Scientist: The target is Gp10, possibly just one domain of it, from an unclassified tailed phage of the Caudoviricetes. The binder is a 91-residue minibinder.

Target: MMAVIRTRDGELRNLYDVRPNAYNWGEQLELVYSLLDEALAGASVGGIWRNKNPTPIVSLKYPYTTFEVESSKEDNEHGLMVYVDIEFFDRGLTSGGIDKLADLVNNELDHKRHLYDKYYVRTELEHDRDIPDETDRELLRRSVAMTFYIERRES

Starting design: MDFLLEMEGREFYVILDLLSISDNEDIGRRRYRYNMRVYRYDSDDGELEYLFSQEFIIRVDLDDDPEDSEDFLQKLLQVPANTVWDEVIRQ

The predicted pose of the binder on its target:
């Protein structure tokens, strides 16, 4: 039991501390994708892809988003720490489009806590930077690195 | 909404403020956005010491039954407990 809450009317509520039996990598990837998808709210017209966008060049839509995931199983009681490198791609004269995508993600996730279904998640921005593309000067790129601390809270 | 939270023999006073509710019908999700203010509570003299504030979001699927108020309340109270654990107890 992790905590006891007392309301103004004197009611006591016990909050339990549930240790996950096992983490499922696929579930964690789906959770990360789901939070990014919600934050971007349809603004990433070319999609949100893990690792790379598989769309053929002739059908490619901009802007689009990729993310790469690295997880560390912590030797502690906090659950799983997932490092997510998010990258936005656009074409045009200015970075306004990718700056907007980064704002959407940062505003929704930076220094925030989330509860969805049985997951408790803490999200923190680690860094945000422009990436120059030395081979394709019309390609605009920006990277947002974020840590997701994920706990599975089954009753 | 406000309440006392006891954890590891320590007491905290917590105030939750609902900031907004928004629906996204494209993904079928409702977001309840809250801010918590957390104070250390000294039961001997009734004094409160401000510790921190933290914004959080509870997400529910729009097609889930929203009338299960006890389940939602349990989830709402869980976030402050987890936050105090992370920020104060484990530190």
């Amino acid at each position: 039991m992790m905590a006891v809450i007392r309301t103004r009317d004197g009611e006591l509520r016990n909050l339990y501390d549930v240790r996950p039996n096992a983490y499922n990598w696929g579930e964690q990837l789906e959770l990360v994708y789901s939070l990014l998808d919600e934050a971007l709210a349809g603004a990433s017209v070319g999609g949100i892809w893990r690792n790379k966008n598989p769309t053929p060049i002739v059908s490619l839509k901009y802007p689009y988003t990729t993310f790469e995931v690295e997880s560390s199983k912590e030797d502690n009681e906090h659950g799983l720490m997932v490092y997510v490198d998010i990258e936005f791609f656009d074409r045009g004269l200015t970075s306004g489009g990718i700056d907007k995508l980064a704002d959407l993600v940062n505003n929704e996730l930076d220094h925030k806590r989330h509860l969805y279904d049985k997951y408790y998640v803490r999200t923190e921005l680690e860094h945000d930077r422009d990436i120059p593309d030395e081979t394709d000067r019309e390609l605009l790129r920006r990277s947002v690195a974020m840590t997701f601390y994920i706990e599975r809270r089954e009753s | 909404m406000d309440f006392l939270l006891e954890m590891e023999g320590r007491e905290f006073y917590v105030i939750l403020d609902l900031l907004s509710i928004s629906d996204n019908e494209d993904i079928g999700r409702r977001r309840y956005r809250y801010n918590m203010r957390v104070y250390r509570y000294d039961s001997d003299d009734g004094e409160l010491e401000y510790l921190f504030s933290q914004e959080f979001i509870i997400r529910v699927d729009l097609d889930d039954d929203p009338e299960d108020s006890e389940d939602f309340l349990q989830k709402l109270l869980q976030v402050p407990a987890n936050t105090v654990w992370d920020e104060v107890i484990r530190q």

Where does it sit?

Colleague: Its first strand pairs with target V4 and R6, and its fourth with target R113 and L115. Binder arginines face the acidic E38 and E108, while the binder's helix lies against R13, L15, R113 and Y120. All structures and outcomes here are computed rather than measured, so real binding may differ.

Scientist: Is a candidate with D2->G, in the first strand, plus Q54->R and F56->Y, in the fourth, expected to bind less well than the start?

Colleague: Yes, weaker binding is predicted. Glycine gives up D2's salt bridge with target R8. Q54 hydrogen-bonds to the backbone of target H111, whereas arginine puts positive charge beside target R113. Either could hurt. Y56 rests on R113 as phenylalanine does. The start remains the working design.

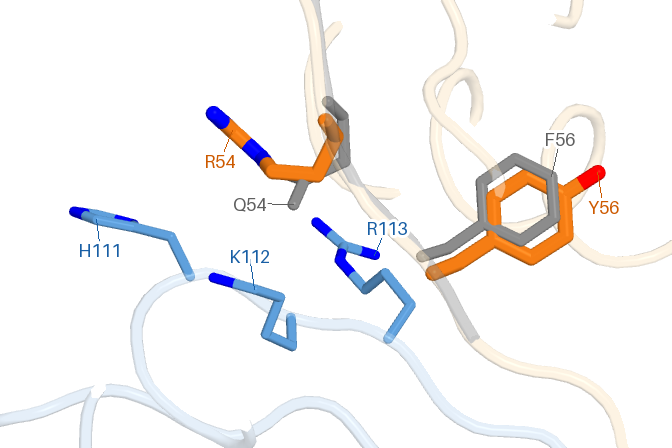
Q54->R and F56->Y near target H111, K112 and R113, with old side chains gray, new ones orange and target residues blue. These views use one predicted model apiece and draw its polar contacts as dashes; the text goes by what most predictions agree on, which may be fewer bonds.

Scientist: What's the likely effect of D2->E with the helix edits E70->D and L73->Q?

Colleague: Likely a large loss in binding, so they are dropped. E2 keeps the charge but hardly reaches target R8. The shorter D70 loses a salt bridge with target R13, and Q73 loses leucine's packing there. Preserving charge apparently isn't enough when reach changes.

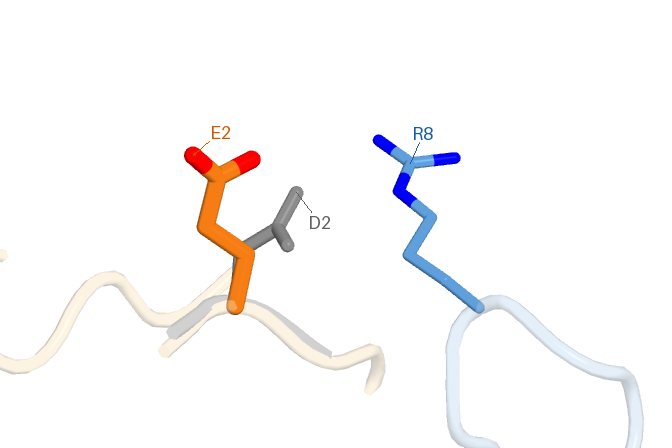
D2->E beside target R8.

Scientist: Would a candidate with I27->L, in a loop, and L73->K bind less well?

Colleague: No, it is predicted to bind about as well. L27 still lies against target E38. K73 scarcely touches target R13, suggesting that leucine's packing there is dispensable. The working design is unchanged.

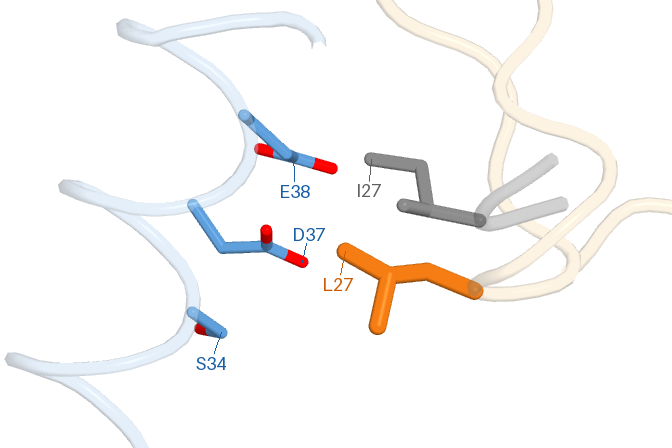
I27->L near target S34, D37 and E38.

Scientist: Is binding preserved with R59->Y, in the fourth strand, and Q74->P, in the helix?

Colleague: Preserved and improved, in the prediction. Tyrosine gives up arginine's salt bridges with target E38 and E108, but packs against L35, E38, H114 and Y116 and keeps the hydrogen bonds to H114 and the L115 backbone. A ring plausibly suits this partly aromatic patch. P74 loses glutamine's hydrogen bond to the backbone of target N14. The edits' shares can't be separated, and both enter the working design.

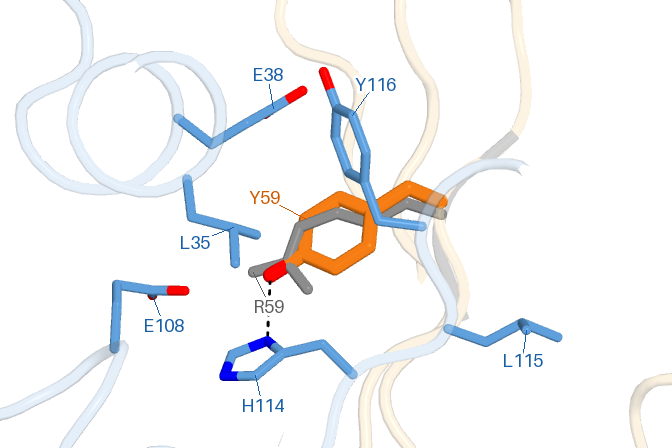
R59->Y among target L35, E38, E108, H114, L115 and Y116.

Scientist: Is weaker binding expected from N24->K, in the second strand, with Y59->L and the helix edit T83->Y?

Colleague: Yes, it is predicted to be far weaker, and the edits are discarded. The model can't place this candidate reliably, so its contacts are unknown. In the working design, N24 only grazes the target, Y59 fills its patch and T83 lies against target R113. Losing the ring or crowding R113 could be responsible.

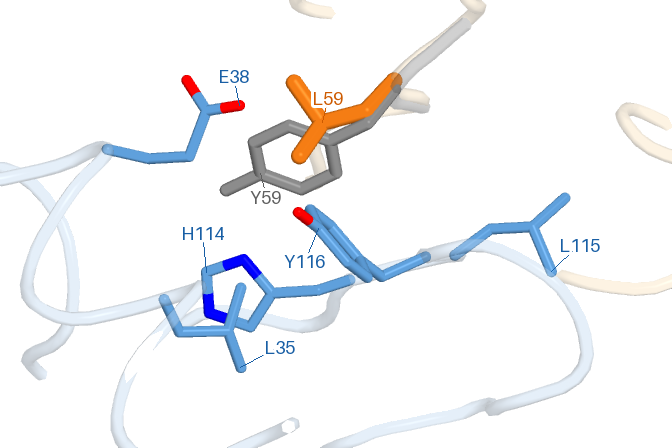
Y59->L, overlaid on the earlier design's pose, with target L35, E38, H114 and Y116.

Scientist: What's the likely effect of R29->H, in the third strand, with Y59->K?

Colleague: Likely a large loss, so Y59 and R29 stay. Lysine forms a salt bridge with target E38 but abandons L35 and H114. H29 holds on to target Y116 while losing arginine's contact with E38 and salt bridge with D117. The new charge pair seems a poor trade.

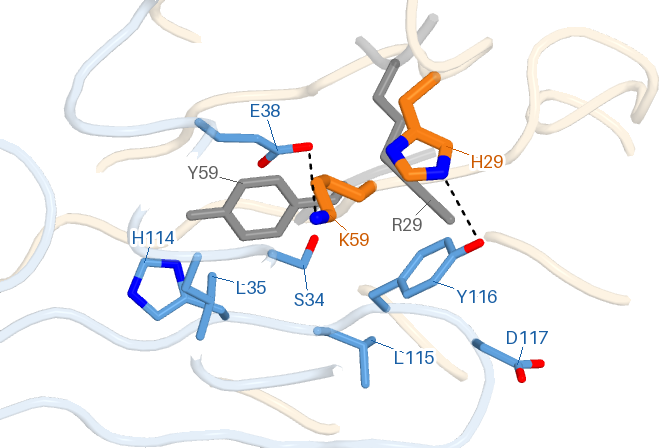
Y59->K and R29->H near target L35, E38, H114, Y116 and D117.

Scientist: Would a candidate with E55->Q and I57->V, both in the fourth strand, bind less well?

Colleague: Yes, much less well by prediction, and it is set aside. Both positions keep their backbone hydrogen bonds to the target strand, and Q55 still lies against target K112. Removing negative charge near that lysine might matter, but the contacts don't explain so large a drop.

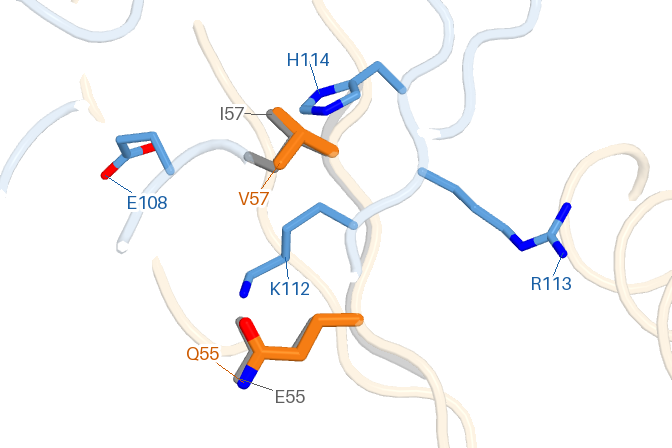
I57->V and E55->Q near target E108, K112, R113 and H114.

Scientist: Is binding preserved with T83->D and D86->W in the helix?

Colleague: No, it's predicted to fall, so neither is kept. D83 gains a salt bridge with target R113 and a hydrogen bond to Y120. W86 gives up aspartate's salt bridge with R113 and spreads over target N76, H78, R122 and E151. Those largely polar neighbours may offer a big ring little reward.

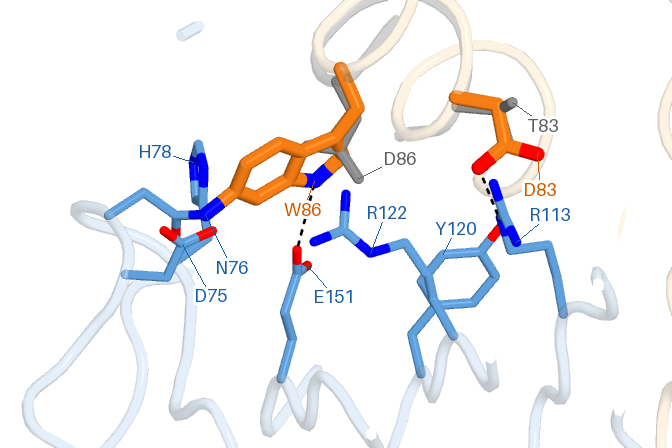
D86->W and T83->D near target N76, H78, R113, Y120, R122 and E151.

Scientist: Is weaker binding predicted for R33->D, in the third strand, with F56->L?

Colleague: Yes, much weaker binding is expected, and the working design stands. R33's salt bridge with target E108 disappears, and aspartate could repel that glutamate. L56 still touches target R113, but without an aromatic face to offer the arginine.

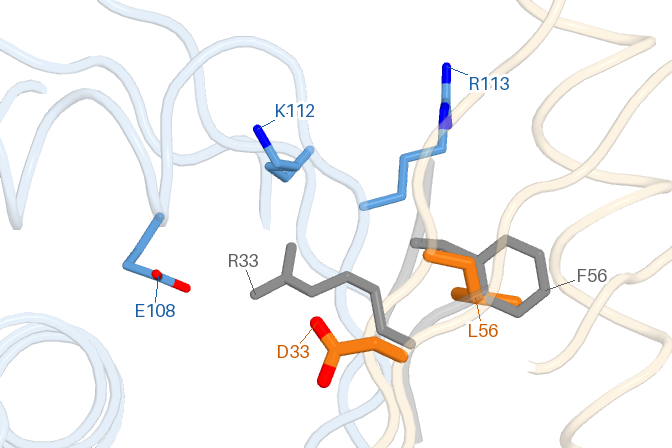
R33->D and F56->L near target E108, K112 and R113.

Scientist: What's the likely effect of F3->I, in the first strand, with Q54->D and the helix edit E87->H?

Colleague: Likely a large loss, so none carries forward. I3 still meets target I5, but binder D2 and Y13 lose their hold on target R8. D54 trades the hydrogen bond to target H111 for a salt bridge with R113, while H87 loses one with that same arginine. Moving the acid apparently fails to compensate.

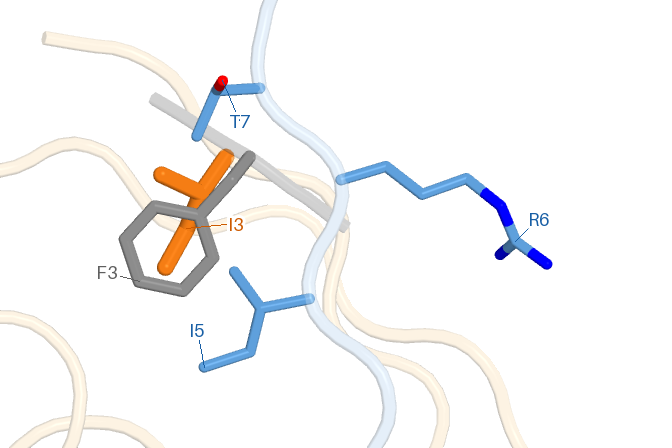
F3->I beside target I5, R6 and T7.

Scientist: Would a candidate with D26->R, in a loop, and L77->Y, in the helix, bind less well?

Colleague: No, it is expected to bind better. D26 has no lasting contact, whereas arginine forms a salt bridge with target D37. Leucine at 77 touches target I5, and the larger tyrosine also covers R13 and L15. Both charge pairing and broader packing may help, and both edits join the working design.

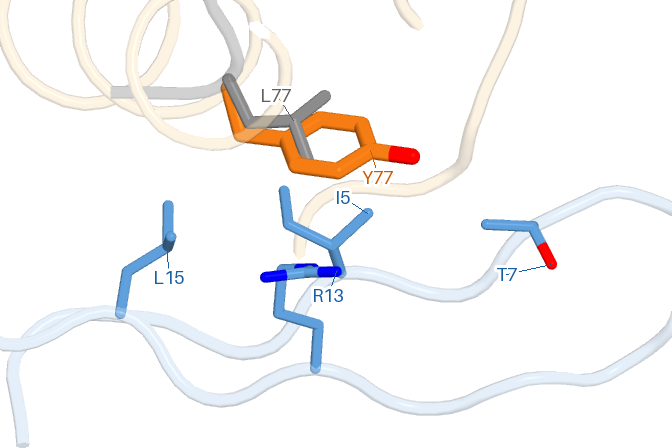
L77->Y against target I5, T7, R13 and L15.

Scientist: Is binding preserved with L4->W, in the first strand, and I57->N?

Colleague: Yes, essentially preserved in the model. W4 keeps leucine's packing and backbone hydrogen bond with target R6. N57 keeps the strand pairing and adds a hydrogen bond to target H114. Backbone bonds can survive very different side chains, which may explain the tolerance. Neither edit is adopted.

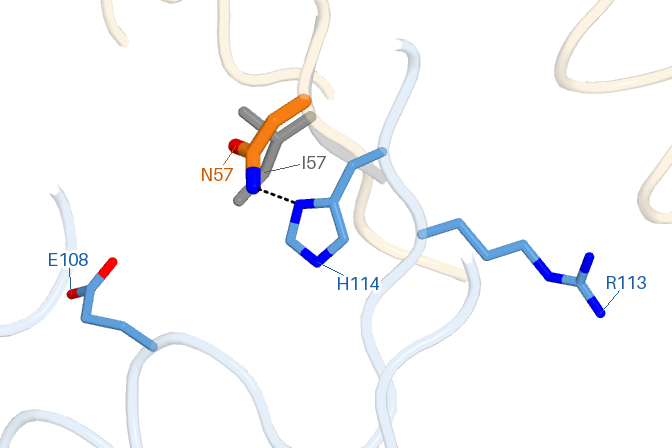
I57->N near target E108, R113 and H114.

Scientist: Is weaker binding expected from Y59->N with E87->Q?

Colleague: Yes, the prediction is far weaker, so the working design holds. The small asparagine hydrogen-bonds to target E38 and touches Y116, but leaves L35 and H114. Neutral Q87 loses the salt bridge with target R113. Both losses echo earlier candidates, though neither is isolated.

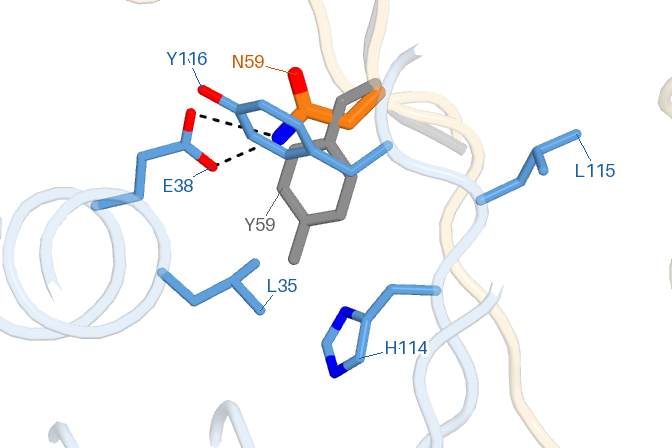
Y59->N among target L35, E38, H114, L115 and Y116.

Scientist: What's the likely effect of M7->Q, in the first strand, with I57->F?

Colleague: Likely no real change, and neither is kept. Q7 stays on target A3 and shifts from M2 to M1. F57 retains the backbone bonds and adds packing against target K112 and H114, with no evident net benefit.

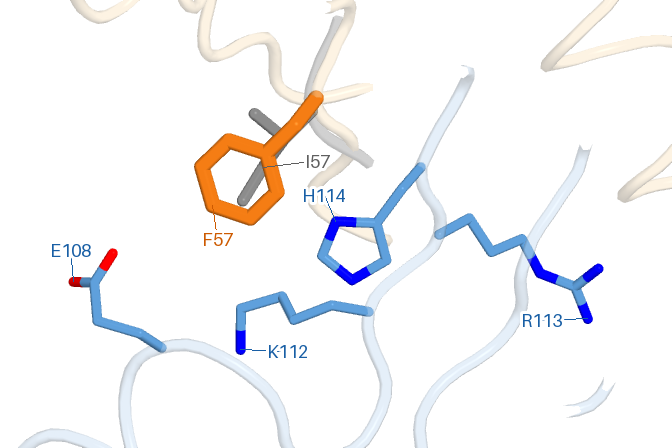
I57->F near target E108, K112, R113 and H114.

Scientist: Would a candidate with R29->N and the helix edits Q78->R and W85->E bind less well?

Colleague: No, the prediction is that it binds better. N29 keeps a hydrogen bond to target Y116 and adds one to E38. Q78 only brushes the target, while arginine reaches the backbone of Y16, despite nearing the positive R153. E85 gives up tryptophan's packing on target M2, and binder R90 gains a salt bridge with target E151. The new polar contacts may outweigh the lost packing. All three edits enter the working design.

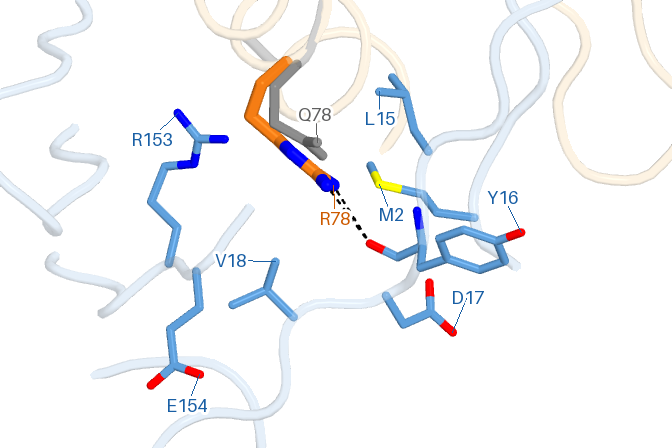
Q78->R near target M2, L15, Y16 and R153.

Scientist: Is binding preserved with Y13->H, in the second strand, and R33->G?

Colleague: Yes, it's predicted to be essentially preserved, even though H13 loses tyrosine's hydrogen bond to target R8 and G33 loses the salt bridge with E108. So the earlier drop with R33->D may reflect the added acid or the accompanying F56->L more than the missing bridge. The working design stays.

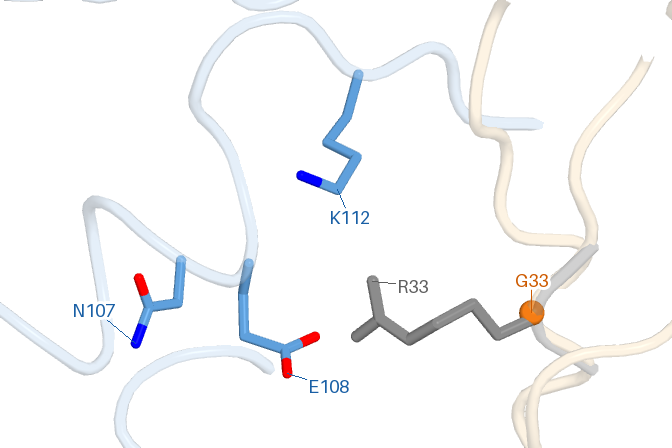
R33->G near target N107, E108 and K112.

Scientist: Which design comes out best overall?

Colleague: The one carrying D26->R, R29->N, R59->Y, Q74->P, L77->Y, Q78->R and W85->E. It is predicted to bind far better than the start, with a confidently modelled interface.

Final design: MDFLLEMEGREFYVILDLLSISDNERIGNRRYRYNMRVYRYDSDDGELEYLFSQEFIIYVDLDDDPEDSEDFLPKLYRVPANTVEDEVIRQ

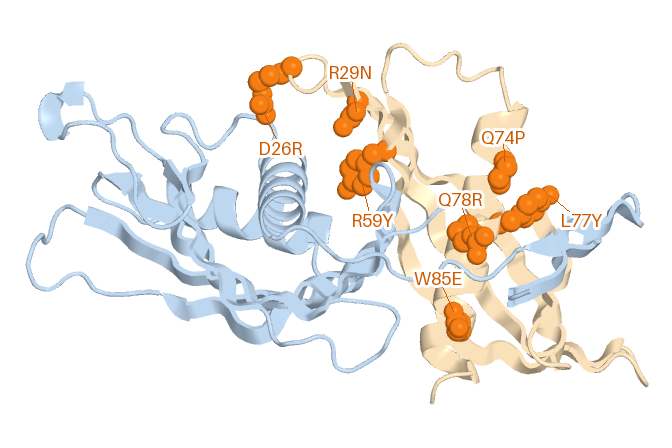
The final complex, with the target pale blue, the binder pale orange and side chains that differ from the start as orange spheres.

Scientist: So what does this target want from a binder?

Colleague: The edits come in groups, so single positions are inferences. The predictions favor backbone pairing from binder positions 4 and 6 to target R6 and V4, and from 55, 57 and 59 to target R113 and L115. Around that frame they favor tyrosine at 59, covering target L35, H114 and Y116, and at 77, covering I5, R13 and L15. They also favor arginine at 26 facing target D37, asparagine at 29 bonding to E38 and Y116, and arginine at 78 reaching the Y16 backbone. Target R113 appears best served by F56, T83 and the acids D86 and E87.

Binder positions 4, 7 and 13 look tolerant, and 57 accepts asparagine or phenylalanine, although valine there with Q55 fares badly. The predictions argue against leucine, lysine or asparagine at 59, removing the acids around target R113, adding positive charge beside it, placing an acid opposite E108, and disturbing D2's salt bridge with R8.